# Fitting a minibinder to a ribonuclease P protein

How do you grip a surface that is rich in positive charge, yet also exposes greasy side chains and bare backbone? That is the problem posed by our target, the ribonuclease P protein component from Bacteroidales. Every structure and binding outcome here is computed, not measured.

The target: MMEGLKKRTLRKGQRISGIKRIEHLFGHGKSFISYPLRVVYVIRSSRDDYPISVMVSVPKKKLKSAVARNRMKRLVREAFRQNSHLLDIDAFPHEQSLDIAFVYLKDELCDYATIQKAVLKALSEIARQMKGNKKC

Our starting binder, 81 residues long: NNEEEERFEALVDALLDELEDLADRLGPKYADIVAEVYELIEILGKYGGRNREIRRILIDEIDELFEQLEEEIEEEEEEEQ

The predicted pose of the binder on its target:
Amino acid sequence: MMEGLKKRTLRKGQRISGIKRIEHLFGHGKSFISYPLRVVYVIRSSRDDYPISVMVSVPKKKLKSAVARNRMKRLVREAFRQNSHLLDIDAFPHEQSLDIAFVYLKDELCDYATIQKAVLKALSEIARQMKGNKKC
Amino acid sequence: NNEEEERFEALVDALLDELEDLADRLGPKYADIVAEVYELIEILGKYGGRNREIRRILIDEIDELFEQLEEEIEEEEEEEQ
Repeated sequence: MMEGLKKRTLRKGQRISGIKRIEHLFGHGKSFISYPLRVVYVIRSSRDDYPISVMVSVPKKKLKSAVARNRMKRLVREAFRQNSHLLDIDAFPHEQSLDIAFVYLKDELCDYATIQKAVLKALSEIARQMKGNKKC
Repeated sequence: NNEEEERFEALVDALLDELEDLADRLGPKYADIVAEVYELIEILGKYGGRNREIRRILIDEIDELFEQLEEEIEEEEEEEQ
């Protein structure tokens, strides 16, 4: 029913691959655990102004309360913001971008210190893997 | 295999999370279209893991509807300036 609305707006470059970008990340990304987070990441060919993009998922089947899910999302985003400098964007090959998803694995809240430690470990591992790719 | 199923389940969960976040920003004015997107994601979860053609069709439709919702948020934020 929404086919009558046109996609001829200026927002098309920023939104065109939002859902497909998420699908690509979970379908083709590398995955590891930094408990209580599952971490999925993928390097894309991109000319974005921001070479690192992040999403956070807190499944309803883990935390039933929307307030609790939103709190965990905020804690993970804040921990990412505090530690994103660990990813050296100047070391990225030209025209490449990094997408990261953090997926919450517990069925109860965690404090910020636990989340920060998990995010720090995750970003350090991604940074290490990106340096290792040049050997191959 | 189990890893591929786990990734697909994580994808479906991530889409539901994104819809919930978007719905919170939009408010009840768009409840009908949000409900439509929710139903499509549920169908994707039920059938899309075993059928790549159905997965593709549903992902394309969900993407289009998300795009429309994101456009509505941008227009409202511009008007509040």

The binder meets the target with helices 1 and 3. Each mutant is built on the best design so far, the incumbent, and compared with it. Swapped residues are always the binder's, and their partners the target's.

## L15I, D24N, R55Y and I62L

Leu15 rests against the target's Ile19 and Ile22, and Ile62 against Ile19. Asp24 grazes Asn70, and Arg55 grazes Glu23. Checked in silico, these swaps look like a large upgrade, and all four stay. Tyr55 lies against Glu23 and hydrogen-bonds to it, Ile15 and Leu62 touch Ile19, and Asn24 remains peripheral. The tyrosine is a plausible contributor, but we cannot apportion credit.

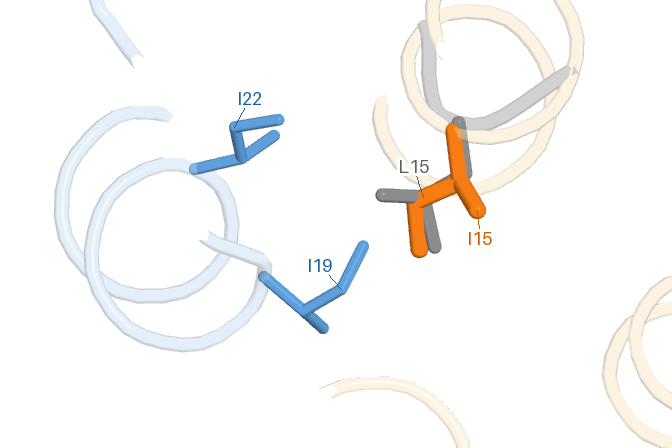
L15I beside the target's Ile19 and Ile22, with the old side chain gray, the new one orange and target residues blue. Only one of the repeated predictions is pictured each time, with dashes for its possible hydrogen bonds; the text goes by what most predictions agree on, which may be fewer bonds.

## R7S, I15F, D17K and D63F

Arg7 hydrogen-bonds to the target's backbone at Phe26 and Gly29. Ile15 and Asp63 touch Ile19, while Asp17 engages Ser57, Val58 and Lys73. All told, this mutant is predicted to bind far more weakly, and we discard it. No reliable pose emerges, so we can only guess: a lysine facing Lys73 may be one problem.

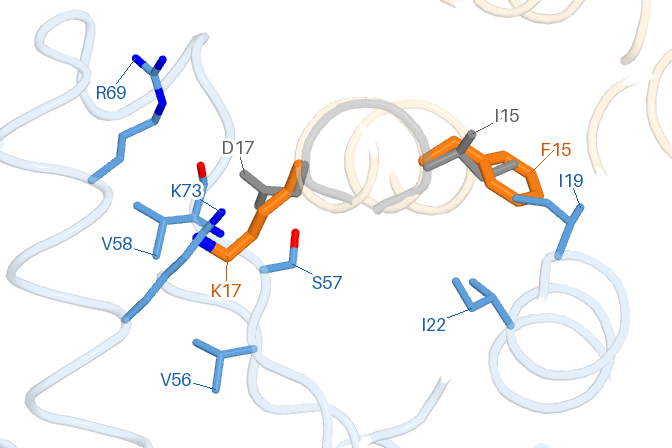
D17K and I15F laid onto the earlier pose, near the target's Ile19, Ile22, Ser57 and Lys73.

## R7L

Now only Arg7 changes, the residue bonded to the target's backbone at Phe26 and Gly29. Make this swap and predicted binding goes down, so arginine stays. Leucine merely brushes Phe26 and its neighbors. Its side chain cannot donate hydrogen bonds, and new salt bridges from the binder's Glu3 and Glu6 to the target's Arg38 apparently fail to compensate.

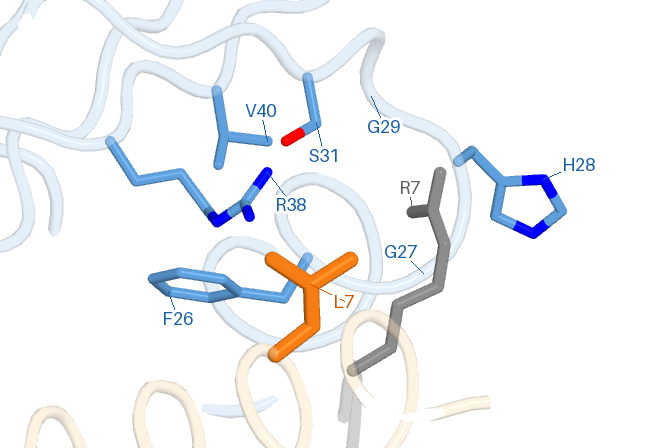
R7L near the target's Phe26, Gly29 and Arg38.

## L11I, D13V, I15L and Y55H

Leu11 covers the target's Ile22, Glu23 and Phe26, and Asp13 pairs with Lys61. Ile15 touches Ile19; Tyr55 bonds to Glu23. Taken together, these swaps may well bind far less tightly in the model, and we drop them. His55 keeps its bond and Leu15 regains Ile22. But Ile11 loses Ile22 and Phe26, and Val13 cannot form the salt bridge; either could be costly.

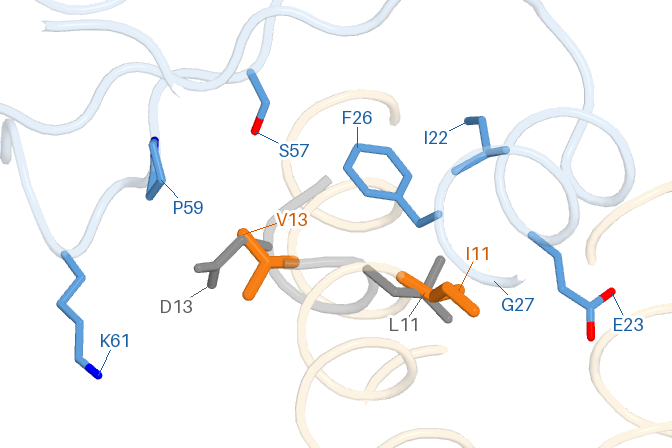
L11I and D13V with the target's Ile22, Phe26 and Lys61.

## L11F and R25E

Leu11 again sits on the target's Ile22, Glu23 and Phe26, while Arg25 has no lasting partner. The computed verdict is favorable, and this mutant becomes the incumbent. Phe11 meets the same residues with a broader, aromatic face, and Glu25 forms a salt bridge with Arg15. Better packing, better charge matching or both could be responsible.

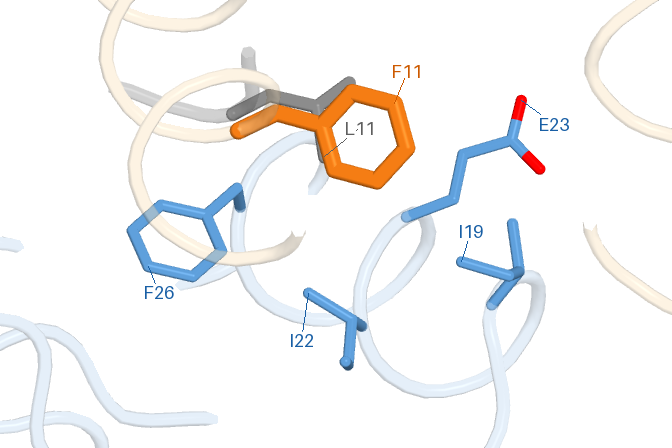
L11F among the target's Ile19, Ile22, Glu23 and Phe26.

## E6R

Glu6 makes no persistent contact in the incumbent. We examine binding with arginine there, and the prediction is parity, so glutamate stays. Arg6 leans against the target's Arg38, where added contact may offset repulsion, or neither may matter much.

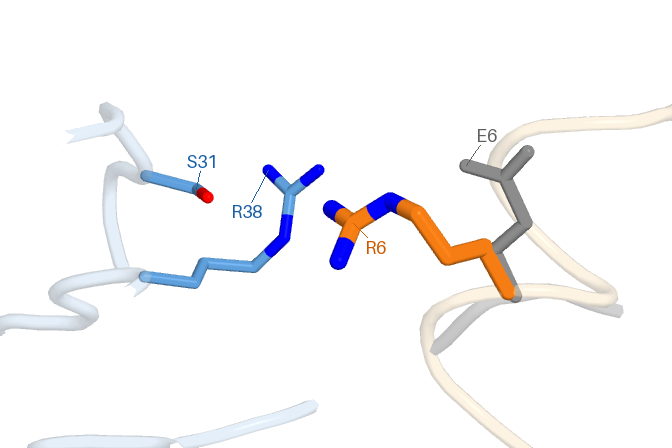
E6R near the target's Ser31 and Arg38.

## D13N and I59G

Asp13 touches the target's Pro59 and pairs with Lys61; Ile59 lies against Ile19 and Lys20. In silico, this looks like a large downgrade, and we reject it. Asn13 keeps Pro59 but loses the salt bridge. Gly59 hardly reaches Ile19, and the binder's Tyr55 lets go of Glu23. Glycine also tends to weaken helices, so several explanations compete.

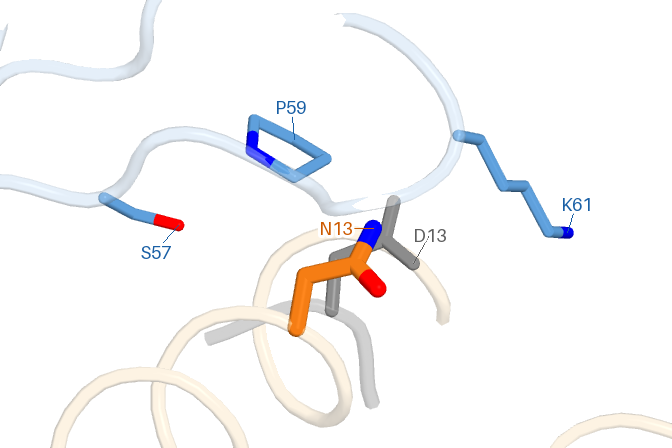
D13N beside the target's Pro59 and Lys61.

## E36K and D63A

Glu36, on helix 2, has no regular partner, and Asp63 touches the target's Lys20. Overall, the mutant is predicted to bind more weakly, and the incumbent stands. Ala63 touches both Ile19 and Lys20, while Lys36 engages nothing. The contacts don't explain the loss, though both swaps make the binder less negative against a positive target.

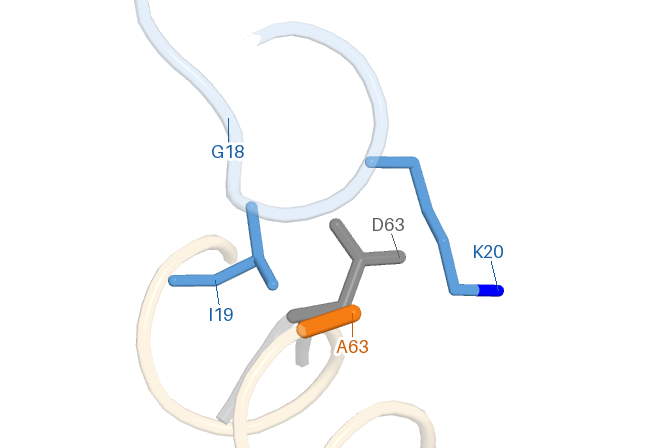
D63A beside the target's Ile19 and Lys20.

## D17S

Asp17 hydrogen-bonds to the target's Ser57 and the backbone of Val58, and forms a salt bridge with Lys73. Put serine here and predicted binding goes up, giving us a new incumbent. The salt bridge is gone, but Ser17 keeps the Val58 bond and hydrogen-bonds to Lys73. Perhaps a small hydroxyl fits this close approach without the cost of stripping water from a carboxylate.

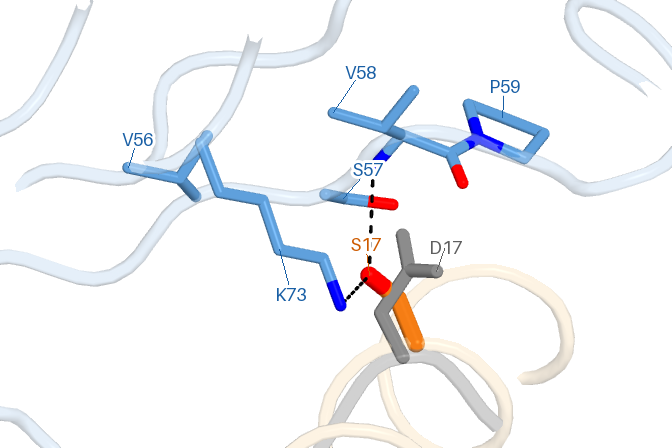
D17S with the target's Ser57, Val58 and Lys73.

## E6R with Ser17 in place

Glu6 still lacks a steady partner. This mutant may well bind as tightly as the incumbent, according to the model, and is not adopted. Arg6 again lies near the target's Arg38, suggesting that this position tolerates either charge.

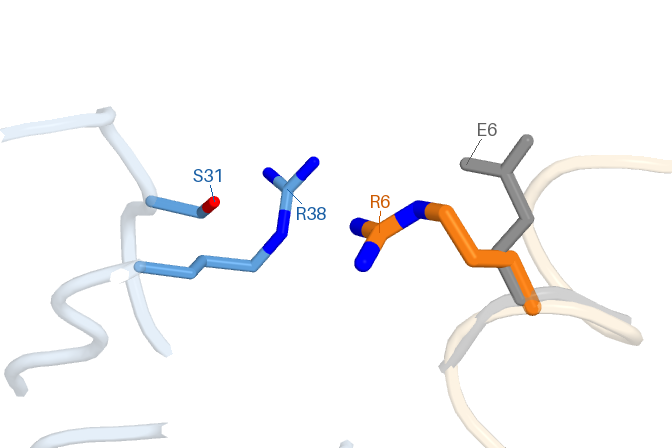
E6R and the target's Ser31 and Arg38.

## R7F, F11H, A14V and E25Q

Arg7 bonds to the target's backbone at Phe26, Gly27 and Gly29. Phe11 and Ala14 touch Phe26, and Glu25 now pairs with Arg8. The predicted effect is strongly unfavorable, so none is kept. The pose shifts: Phe7 and Val14 find new packing, but the backbone bonds vanish, His11 loses Ile22, and Gln25 has no partner. Extra packing seemingly cannot make up for those losses.

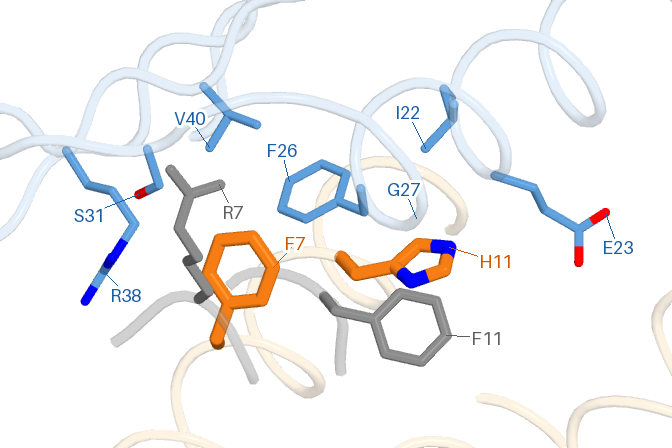
R7F and F11H near the target's Ile22, Phe26 and Arg38.

## S17H, E25R, Y55H and D63Q

Ser17 bonds to the target's Val58 and Lys73, Glu25 to Arg8, and Tyr55 to Glu23; Asp63 touches Ile19 and Lys20. The computed result is a large loss, and we move on without these swaps. His17 loses the Val58 hydrogen bond, Arg25 faces the like-charged Arg15, and His55 keeps its bond but loses packing. Gln63 gains backbone bonds. Bulk at 17 and repulsion at 25 are both suspects.

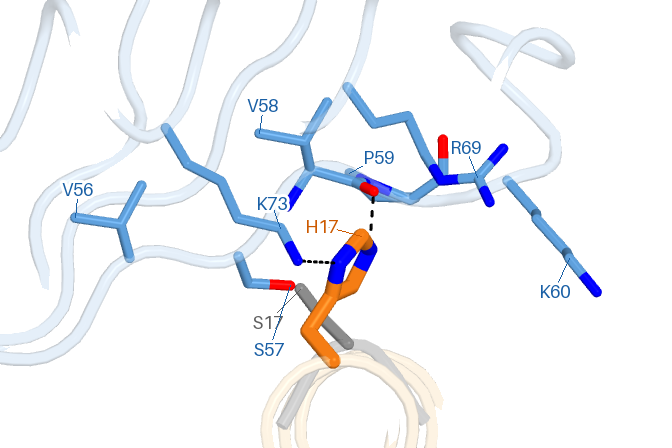
S17H with the target's Ser57, Val58 and Lys73.

## A10D

Ala10 rests against the target's Phe26. Checked in silico, aspartate looks like a wash, so alanine remains. Asp10 keeps that contact and adds a salt bridge to Arg38, whose benefit may be cancelled by placing a charge beside an aromatic ring.

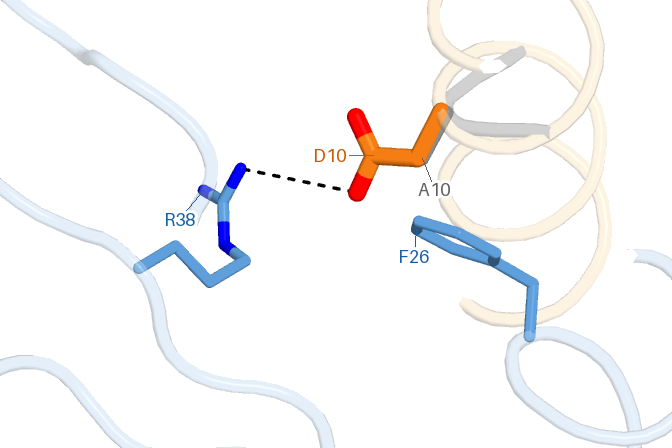
A10D between the target's Phe26 and Arg38.

## F11E

Phe11 covers the target's Ile22, Glu23 and Phe26. All told, this mutant is expected to bind far more weakly, and phenylalanine stays. Glu11 loses Ile22 and brings negative charge up to Glu23, which also parts from the binder's Tyr55. This lone swap suggests that the patch needs a hydrophobic partner, however positive the target is overall.

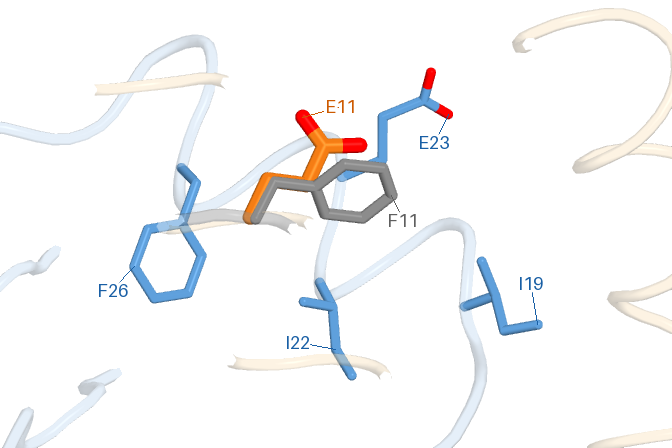
F11E among the target's Ile22, Glu23 and Phe26.

## E70Q

The binder's Glu70 only skims the target's Ser17. With glutamine, predicted binding stays put, and so does the incumbent. Gln70 finds no lasting contact, so there was probably little to lose.

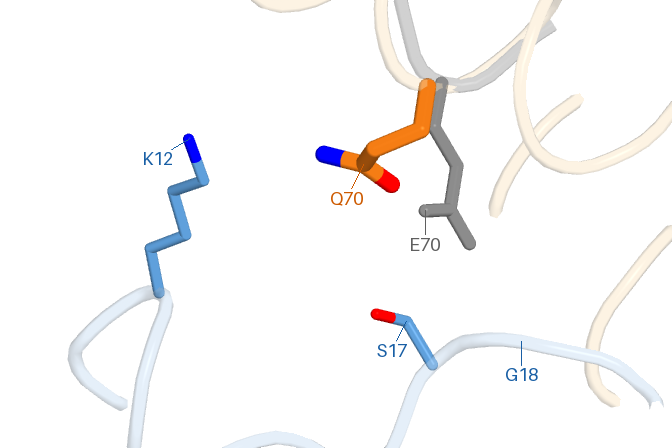
E70Q near the target's Lys12 and Ser17.

## E5K and L58D

Neither Glu5 nor Leu58 holds on to the target. In the model, this pair may well bind far less tightly, and we leave it behind. The new residues make no steady contact either, so the interface offers no explanation. Possibly Leu58 supports the binder's own fold, which aspartate would disturb.

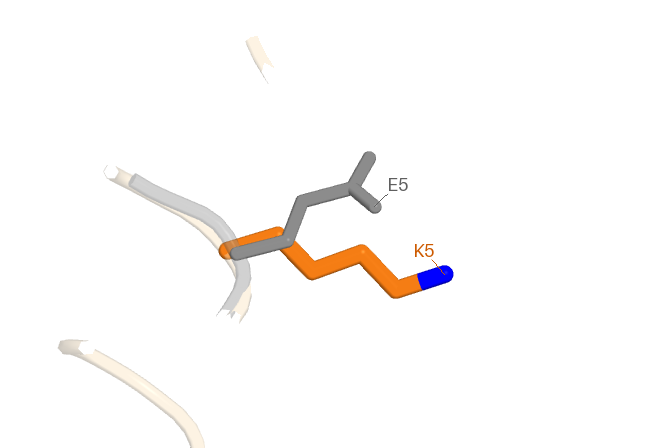
E5K, with no target residue close enough to be drawn.

## What this target wants

The best design carries L11F, L15I, D17S, D24N, R25E, R55Y and I62L, and is predicted to bind far better than the start, with a confidently modelled interface.

Its sequence: NNEEEERFEAFVDAILSELEDLANELGPKYADIVAEVYELIEILGKYGGRNREIYRILIDELDELFEQLEEEIEEEEEEEQ

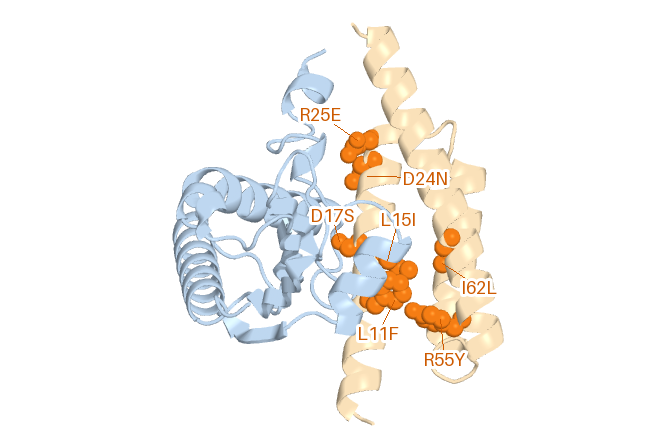
The final complex, with the target pale blue, the binder pale orange and side chains that differ from the start as orange spheres.

The predictions favor hydrophobic cover for the target's Ile19, Ile22 and Phe26, supplied by the binder's Phe11, Ala14, Ile15, Ile59, Leu62 and Phe66. They favor hydrogen bonders alongside: Arg7 for the backbone around Phe26, a small serine at 17 for Val58 and Lys73, and, less certainly, Tyr55 for Glu23.

Around these, the binder's acids at 13, 20, 21, 25, 60 and 74 meet the target's lysines and arginines, though none is tested alone. Binder positions 6, 10 and 70 tolerate the swaps tried.

The predictions argue against an acid at 11 or a hydrophobic replacement for Arg7. More tentatively, avoid bulk at 17, glycine at 59 and charge at 58. Nor do they reward every salt bridge: A10D adds one for no predicted gain, while D17S gives one up and comes out ahead.